Mutating an antibody Fv against sporulation protein YqfC

The target was sporulation protein YqfC from Clostridium: MVKKSSVKEKVTEKLSLPKDIVLNMPNIKILGDKEVLIENHGGIIEYTADVVKLKSSLGEILIKGEGFQIKDISEDDIYILGKIDSLGFIK

The starting antibody Fv was: VH: QVQLLESGAELARPGASVKLSCKASGYTYTSKAFQWVRQRPGQGLEWIGAIWPGDGDTRYSQKFKGKATLTADTSSSTASMQLSSLASEDSAVYYCARTYKSREYWGQGTSVTVSS VL: DIQMTQSPSSLSASLGGKVTITCKANQDISFLLAWYQHKPGKGPRLLIYYASRLSSGISSRFSGSGSGRDYSFSISNLEPEDAATYYCLQLLTLPRTFGGGTKLEIK

Co-folded model of the target and the binder:
């Protein structure tokens, strides 16, 4: 029962990675082709039922698909349901 | 103890340029943009644009393209907005904003007055 | 660009009462809407994000609701400090766009 932020900090310490780099990188979790959670994004650039564009420290995250709906959202994280056709970084 | 501190009031003549600044303090590294908003006297809030300091990416409201130029310096945690070819309609209070750790912070506002 | 139509432009209400203001977008914005309070001499303050989520430290007297193109914002149990101008802001696309604002006076 470890919270996402708690686990992230513990992994960072064990791997001896710079904490600010790891904690500020986007973390993307995909369940099949139906759900995606994006942590530490830099803000929503565009959101439609077919396209989601987010800023990140690694470039723009572009998700294409169908029927996108936000399941949950915070200032730093977004959880999207829908059919995912592609996900990539545009630099 | 996170805060955004904006530069001081500006008095300018028509046709001049001014450069406003917004310094973030108490932040660690973040991928969030500095955003700029203004309010003219007797008017509502207007979104001007945003800058992501990491890669220098900028986005502007169409109204402010050619009027506002956004820059950022990550080493000093400062965003700047240059307003060019000032006219009386540019007289306003200008605000900067930035989200940090799921909270949105705003500067205190910078007054710009354009008069002949 | 997405246009936000906010109404009413002004209203007066009594202490302890409730007010509701609305914003309508010219397209579906999928709950990607925030509500702000703005008082003279201060920066705007985020109250509600994602249509209904209270920002950190914001009183539960503030609430938001809506879907699609139509969104509402309410203040219950009005206090003198609630006198301000309130704005919606769409968060769906860039550029961001504010509603025209609602000036609230407390009598």
């Amino acid at each position: 029962m470890v919270k996402k932020s708690s686990v992230k900090e513990k992994v960072t310490e064990k791997l001896s990675l710079p904490k600010d780099i790891v904690l500020n990188m986007p973390n993307i979790k995909i369940l099949g082709d139906k759900e995606v959670l994006i942590e530490n994004h830099g803000g929503i650039i565009e959101y439609t039922a077919d396209v989601v564009k987010l800023k990140s420290s690694l470039g723009e995250i572009l998700i294409k698909g169908e029927g996108f709906q936000i399941k949950d959202i915070s200032e730093d994280d977004i959880y999207i349901l829908g059919k995912i056709d592609s996900l990539g970084f545009i630099k | 103890q996170v805060q955004l501190l904006e530069s001081g009031a500006e008095l300018a003549r028509p046709g001049a340029s001014v450069k406003l600044s917004c310094k973030a303090s108490g932040y660690t590294y973040t991928s969030k943009a500095f955003q700029w908003v203004r309010q003219r006297p007797g008017q509502g809030l207007e979104w001007i644009g945003a800058i992501w300091p990491g890669d220098g990416d900028t986005r502007y409201s169409q109204k402010f393209k050619g009027k506002a130029t956004l820059t950022a310096d990550t080493s000093s945690s400062t965003a700047s907005m240059q307003l060019s070819s000032l006219a009386s309609e540019d007289s306003a209070v200008y605000y900067c904003a930035r989200t940090y750790k799921s909270r949105e912070y705003w500067g205190q506002g910078t007054s710009v007055t354009v008069s002949s | 660009d997405i246009q936000m139509t906010q109404s009413p432009s002004s209203l007066s209400a009594s202490l302890g009462g409730k007010v509701t203001i609305t914003c309508k977008a010219n397209q579906d914005i999928s709950f990607l809407l925030a509500w702000y309070q703005h008082k003279p001499g201060k920066g705007p303050r985020l109250l509600i994000y994602y249509a209904s989520r209270l920002s950190s430290g914001i009183s539960s007297r503030f609430s938001g609701s809506g879907s699609g193109r139509d969104y509402s914002f309410s203040i219950s149990n009005l206090e003198p400090e609630d006198a301000a101008t309130y704005y919606c802001l769409q968060l769906l696309t860039l550029p961001r766009t504010f509603g025209g604002g609602t000036k609230l006076e407390i009598k």

All structures and binding outcomes described here were predicted by computer rather than measured.

Trial 1. Heavy chain (HC) lysine 32, numbered sequentially along its chain, was mutated to glycine. The lysine had formed a salt bridge with target Asp76, lain against Gly42, and hydrogen-bonded to the backbones of His41 and Glu75. The variant ranked far lower than its parent, the starting design, and was discarded. It could not be placed reliably on the target, probably because glycine has no side chain to tie these loops to the antibody.

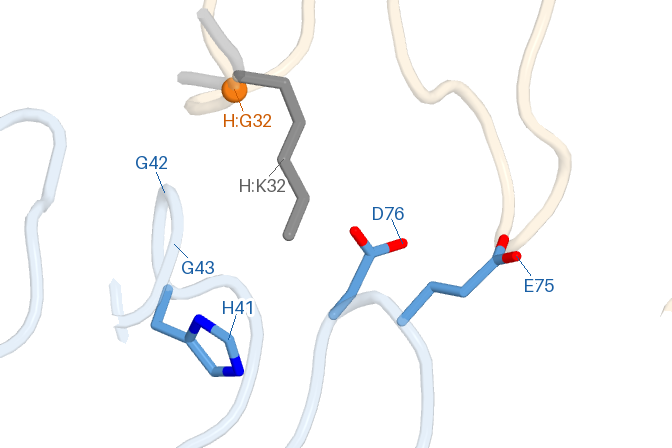
HC lysine 32 (gray) to glycine (orange), with target His41, Gly42, Glu75 and Asp76 in blue. In every panel, a dashed line is a polar contact in that particular model; the description keeps to bonds found in a majority of the models.

Trial 2. Light chain (LC) leucine 92 was mutated to phenylalanine. The leucine had rested against target Tyr47, and their backbones had shared a hydrogen bond. The mutation was computed to be unfavorable and was dropped. No dependable structure emerged, but the larger, rigid ring may have fitted poorly so close to the target strand.

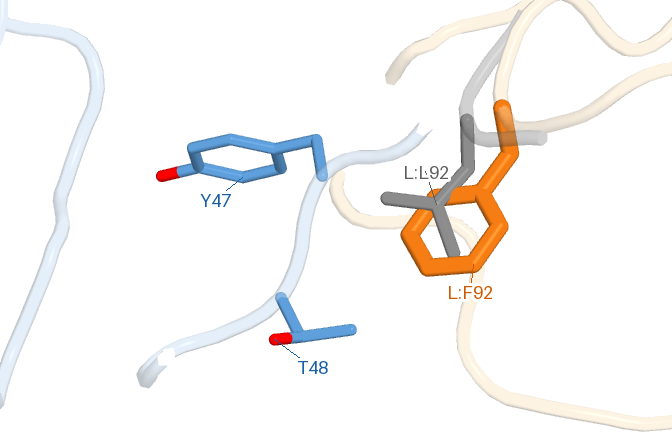
LC leucine 92 to phenylalanine, beside target Tyr47 and Thr48.

Trial 3. LC tyrosine 50 to tryptophan was paired with LC arginine 96 to serine. The tyrosine had touched target Ile70 and Ile73, while the arginine had hydrogen-bonded to the Ile44 backbone. The pair ranked far lower, leaving the parent unchanged. With the binding arrangement uncertain, either tryptophan's bulk or serine's short reach could have been responsible.

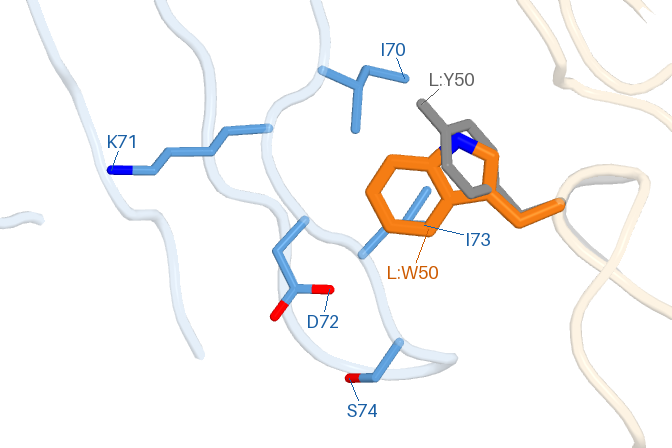
LC tyrosine 50 to tryptophan, overlaid on the parent's pose near target Ile70, Ile73 and Ser74.

Trial 4. LC arginine 53, which had formed a salt bridge with target Asp72 and a hydrogen bond to the Ile73 backbone, became tyrosine. This ranked lower and was set aside. The tyrosine only grazed Ile73, and HC Thr99 and Ser102 lost their hydrogen bonds to target Glu75 and Asp76, respectively. A neutral ring seemed a poor substitute for a positive charge facing aspartate.

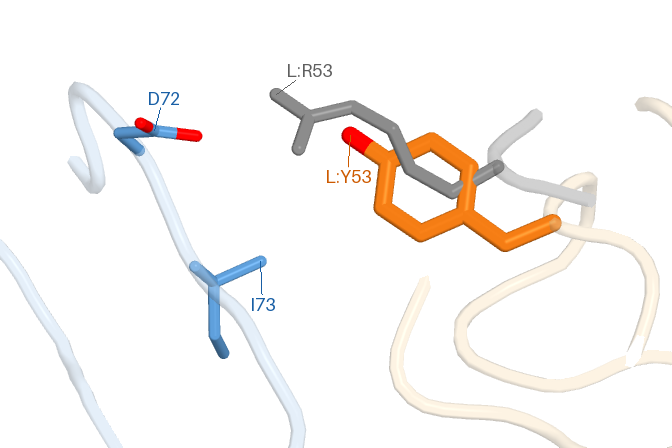
LC arginine 53 to tyrosine, beside target Asp72 and Ile73.

Trial 5. HC serine 31 to asparagine was combined with HC threonine 99 to tryptophan. The serine had only brushed target Asn40, Gly42, His41 and Ser57, while the threonine had touched and hydrogen-bonded to Glu75. The variant ranked higher and became the parent. HC Asn31 hydrogen-bonded to the target backbone at Asn40 and His41, and HC Trp99 lay against Glu75. That glutamate gained a hydrogen bond from LC Tyr50 and no longer sat near the like charge of HC Glu104. Asparagine's longer reach and the new surroundings of Glu75 may both have helped, but their effects were not separated.

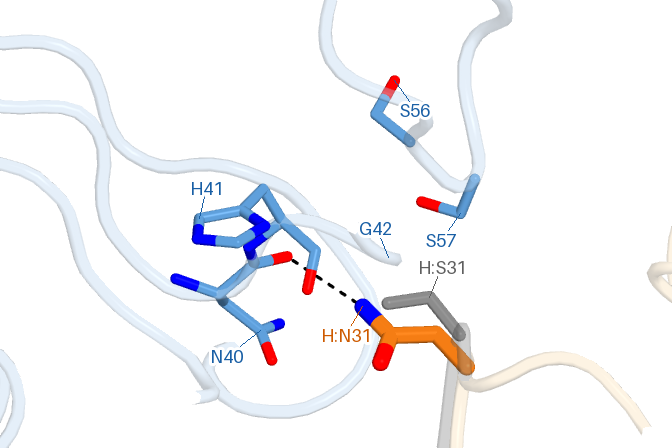
HC serine 31 to asparagine, beside target Asn40, His41 and Gly42.

Trial 6. HC lysine 32 to glycine was tried in the new parent, where the lysine had still paired with target Asp76 and bonded to the His41 and Glu75 backbones. It was computed to be strongly unfavorable and was not kept. Glycine made only a glancing contact with target Gly42, and hydrogen bonds were lost from HC Asn31 to His41, LC Tyr50 to Glu75, and LC Leu92 to Tyr47. Although HC Asn31 found the target's Asn24 backbone, these scattered losses suggested that the lysine helped position both chains.

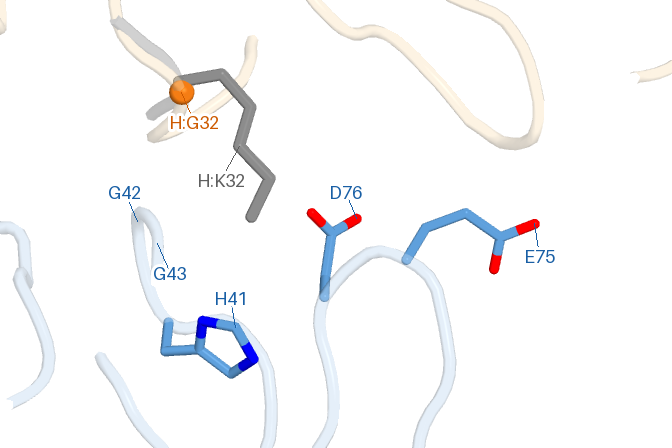
HC lysine 32 to glycine, among target His41, Gly42, Glu75 and Asp76.

Trial 7. LC tyrosine 50 to arginine came with LC serine 52 to alanine. The tyrosine had covered target Ile73, Ser74 and Glu75, hydrogen-bonding to the last, while the serine had made no lasting contact. The result ranked far below the parent, which stayed in place. The arginine lost Glu75 and bonded to the Ile73 backbone, which LC Arg53 released. LC Ser30 and Leu32 left target Tyr47. Since the alanine also made no lasting contact, the arginine was the likelier cause, though it was not tested alone.

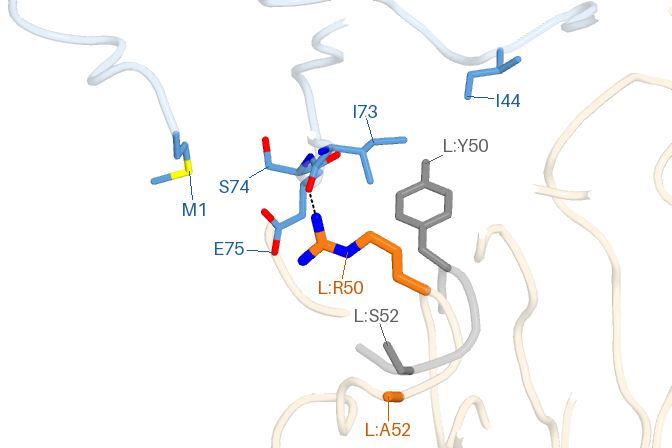
LC tyrosine 50 to arginine and serine 52 to alanine, with target Ile73, Ser74 and Glu75.

Trial 8. The mutations were HC asparagine 31 to threonine and LC leucine 32 to glutamine. The asparagine had bonded to the target backbone at Asn40 and His41, and the leucine had nestled against Ile44, Tyr47 and Ile70. Together they were computed to be highly unfavorable, and neither was retained. No reliable complex was predicted. Threonine may have been too short, or glutamine too polar for that hydrophobic patch.

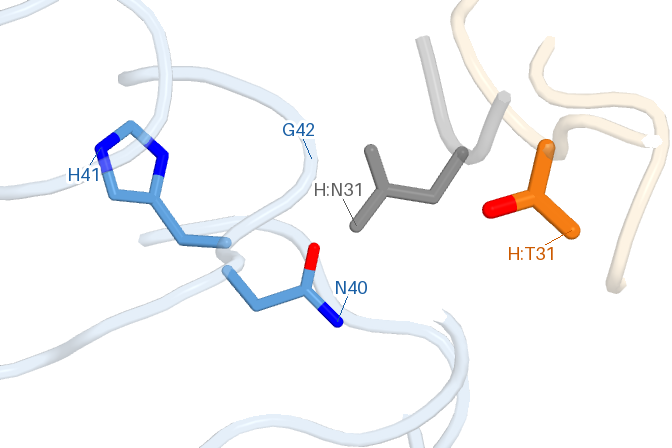
HC asparagine 31 to threonine, overlaid on the parent's pose near target Asn40, His41 and Gly42.

Trial 9. LC leucine 92 to phenylalanine was tried in the current parent, whose leucine had both touched target Tyr47 and shared a backbone hydrogen bond with it. The variant ranked far lower and was rejected. The ring still touched Tyr47, and LC Phe31 reached target Ile70, but the backbone bond disappeared. Extra bulk plausibly held the two main chains apart.

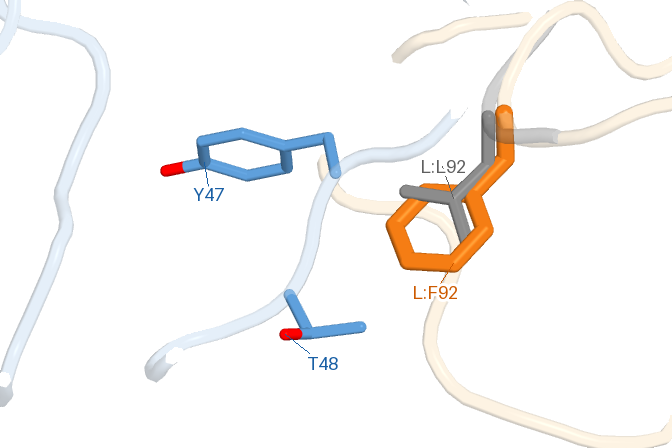
LC leucine 92 to phenylalanine, next to target Tyr47 and Thr48.

Trial 10. HC arginine 59 was mutated to leucine. The arginine had lain against target Ile45 and formed a salt bridge with Glu60. A far lower ranking followed, so the arginine stayed. The variant's placement was uncertain, but leucine cannot pair with a carboxylate, making the missing charge a likely cause.

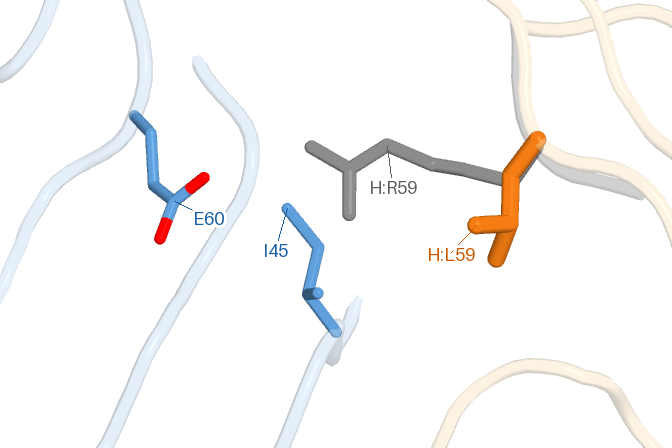
HC arginine 59 to leucine, overlaid on the parent's pose near target Ile45 and Glu60.

Trial 11. HC lysine 32 to threonine was joined by LC serine 52 to lysine. The original lysine had linked the target's His41 loop with Glu75 and Asp76, whereas the serine had lacked a steady partner. The combination was computed to be strongly unfavorable and was dropped. It yielded no trustworthy structure. Short, neutral threonine probably could not span the loops, although the added LC lysine may also have contributed.

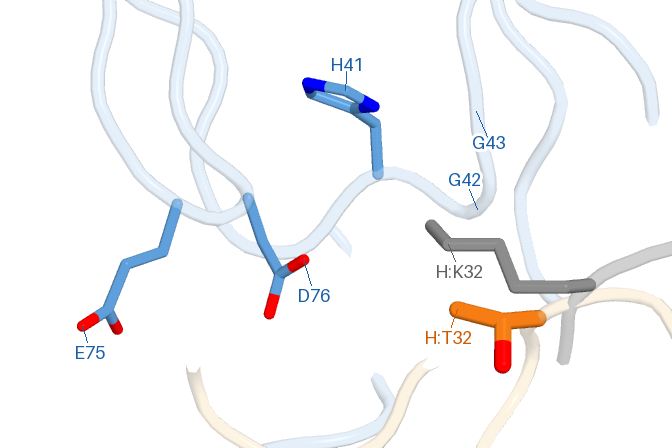
HC lysine 32 to threonine, with target His41, Gly42, Glu75 and Asp76.

Trial 12. HC arginine 59, the partner of target Ile45 and Glu60, was mutated to tyrosine. This ranked far lower than the parent and went no further. Its contacts could not be assigned reliably. As with leucine, the result suggested that nonpolar surface could not make up for the salt bridge, even with a hydroxyl on offer.

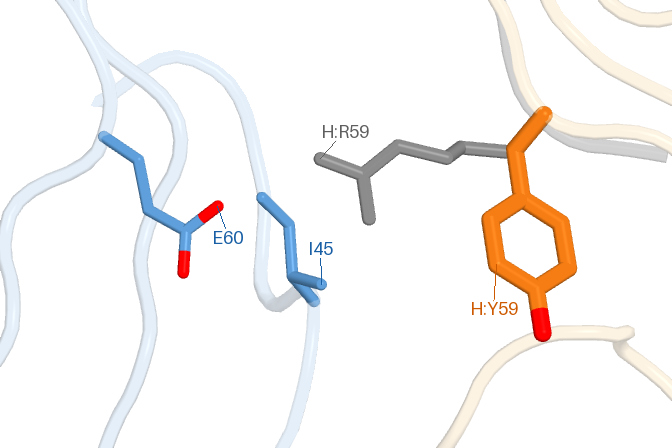
HC arginine 59 to tyrosine, overlaid on the parent's pose near target Ile45 and Glu60.

Trial 13. HC asparagine 31 to aspartate accompanied HC lysine 32 to asparagine. Between them, the old residues had bonded to the target backbone at Asn40, His41 and Glu75 and paired with Asp76. Computed to be highly unfavorable, the pair was discarded. No clear binding arrangement emerged. Removing a positive charge and adding a negative one near an acidic loop plausibly turned attraction into repulsion, and aspartate also lacks asparagine's side-chain hydrogen-bond donor.

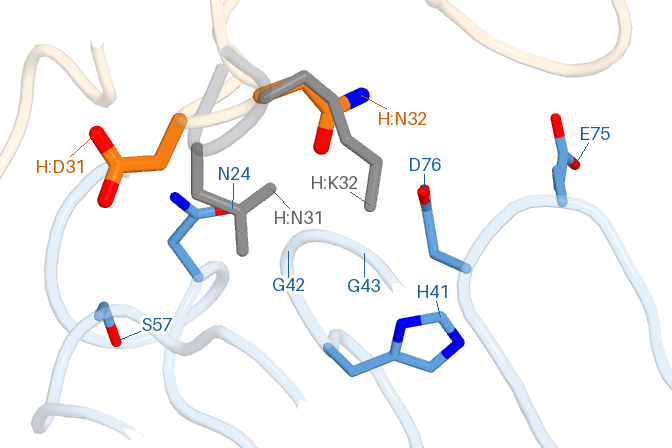
HC asparagine 31 to aspartate and lysine 32 to asparagine, with target His41, Gly42, Glu75 and Asp76.

Trial 14. LC serine 30 to threonine was made alongside LC phenylalanine 31 to valine. The serine had touched target Tyr47, and the phenylalanine had made no consistent contact. The ranking was essentially unchanged, and the parent was kept. Threonine skimmed target Tyr47 and Ile70, while valine found no steady partner, suggesting that these positions lay at a tolerant edge of the interface.

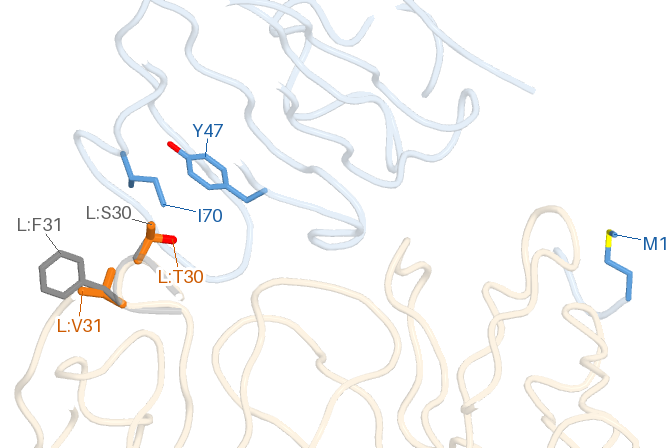
LC serine 30 to threonine and phenylalanine 31 to valine, with target Tyr47 and Ile70.

Trial 15. LC leucine 92 was mutated to alanine. The leucine had met target Tyr47 through both packing and a backbone hydrogen bond. The variant ranked far higher and became the parent. Alanine gave up the packing but kept the bond. Neighboring LC Thr93 traded a hydrogen bond to the target's Ile45 backbone for contact with Glu46, and LC Tyr50 gained a bond to the Ser74 backbone. Taken with both phenylalanine trials, this suggested that a small side chain let the loop settle more comfortably along the target strand.

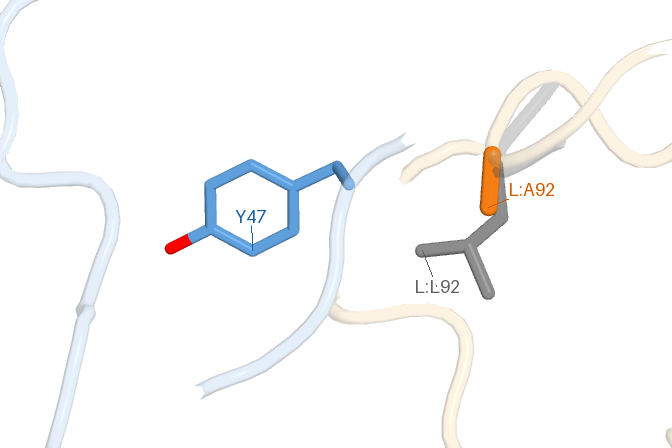
LC leucine 92 to alanine, beside target Tyr47.

The best design carried HC serine 31 to asparagine, HC threonine 99 to tryptophan and LC leucine 92 to alanine. It ranked far higher than the start, with a confidently predicted interface.

Its sequence was: VH: QVQLLESGAELARPGASVKLSCKASGYTYTNKAFQWVRQRPGQGLEWIGAIWPGDGDTRYSQKFKGKATLTADTSSSTASMQLSSLASEDSAVYYCARWYKSREYWGQGTSVTVSS VL: DIQMTQSPSSLSASLGGKVTITCKANQDISFLLAWYQHKPGKGPRLLIYYASRLSSGISSRFSGSGSGRDYSFSISNLEPEDAATYYCLQLATLPRTFGGGTKLEIK

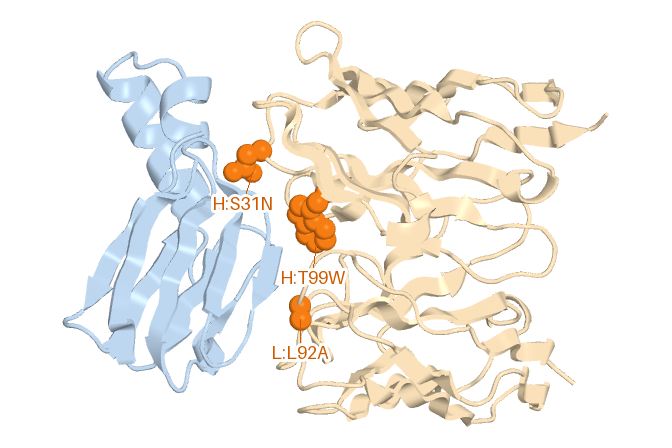
The final complex, with the target pale blue, the antibody pale orange and the mutated side chains as orange spheres.

Against YqfC, the predictions favored long, positive side chains facing the target's carboxylates: HC Lys32 at Asp76, HC Arg59 at Glu60 and LC Arg53 at Asp72. They also favored a small residue at LC 92, bonded backbone to backbone with target Tyr47. An amide at HC 31, reaching the target's Asn40 loop, and tryptophan at HC 99, against Glu75, were favored as a pair.

The best design kept aromatic LC Tyr50 over target Ile73 to Glu75 and hydrophobic LC Leu32 against Ile44, Tyr47 and Ile70, though each was changed only in double mutants. Other modelled contacts went untested, including acidic HC Asp55 and Asp57 and aromatic HC Trp52 around target Lys55, and LC Leu94 along target Ile45. The predictions argued most clearly against removing any of those three positive charges or adding bulk at LC 92.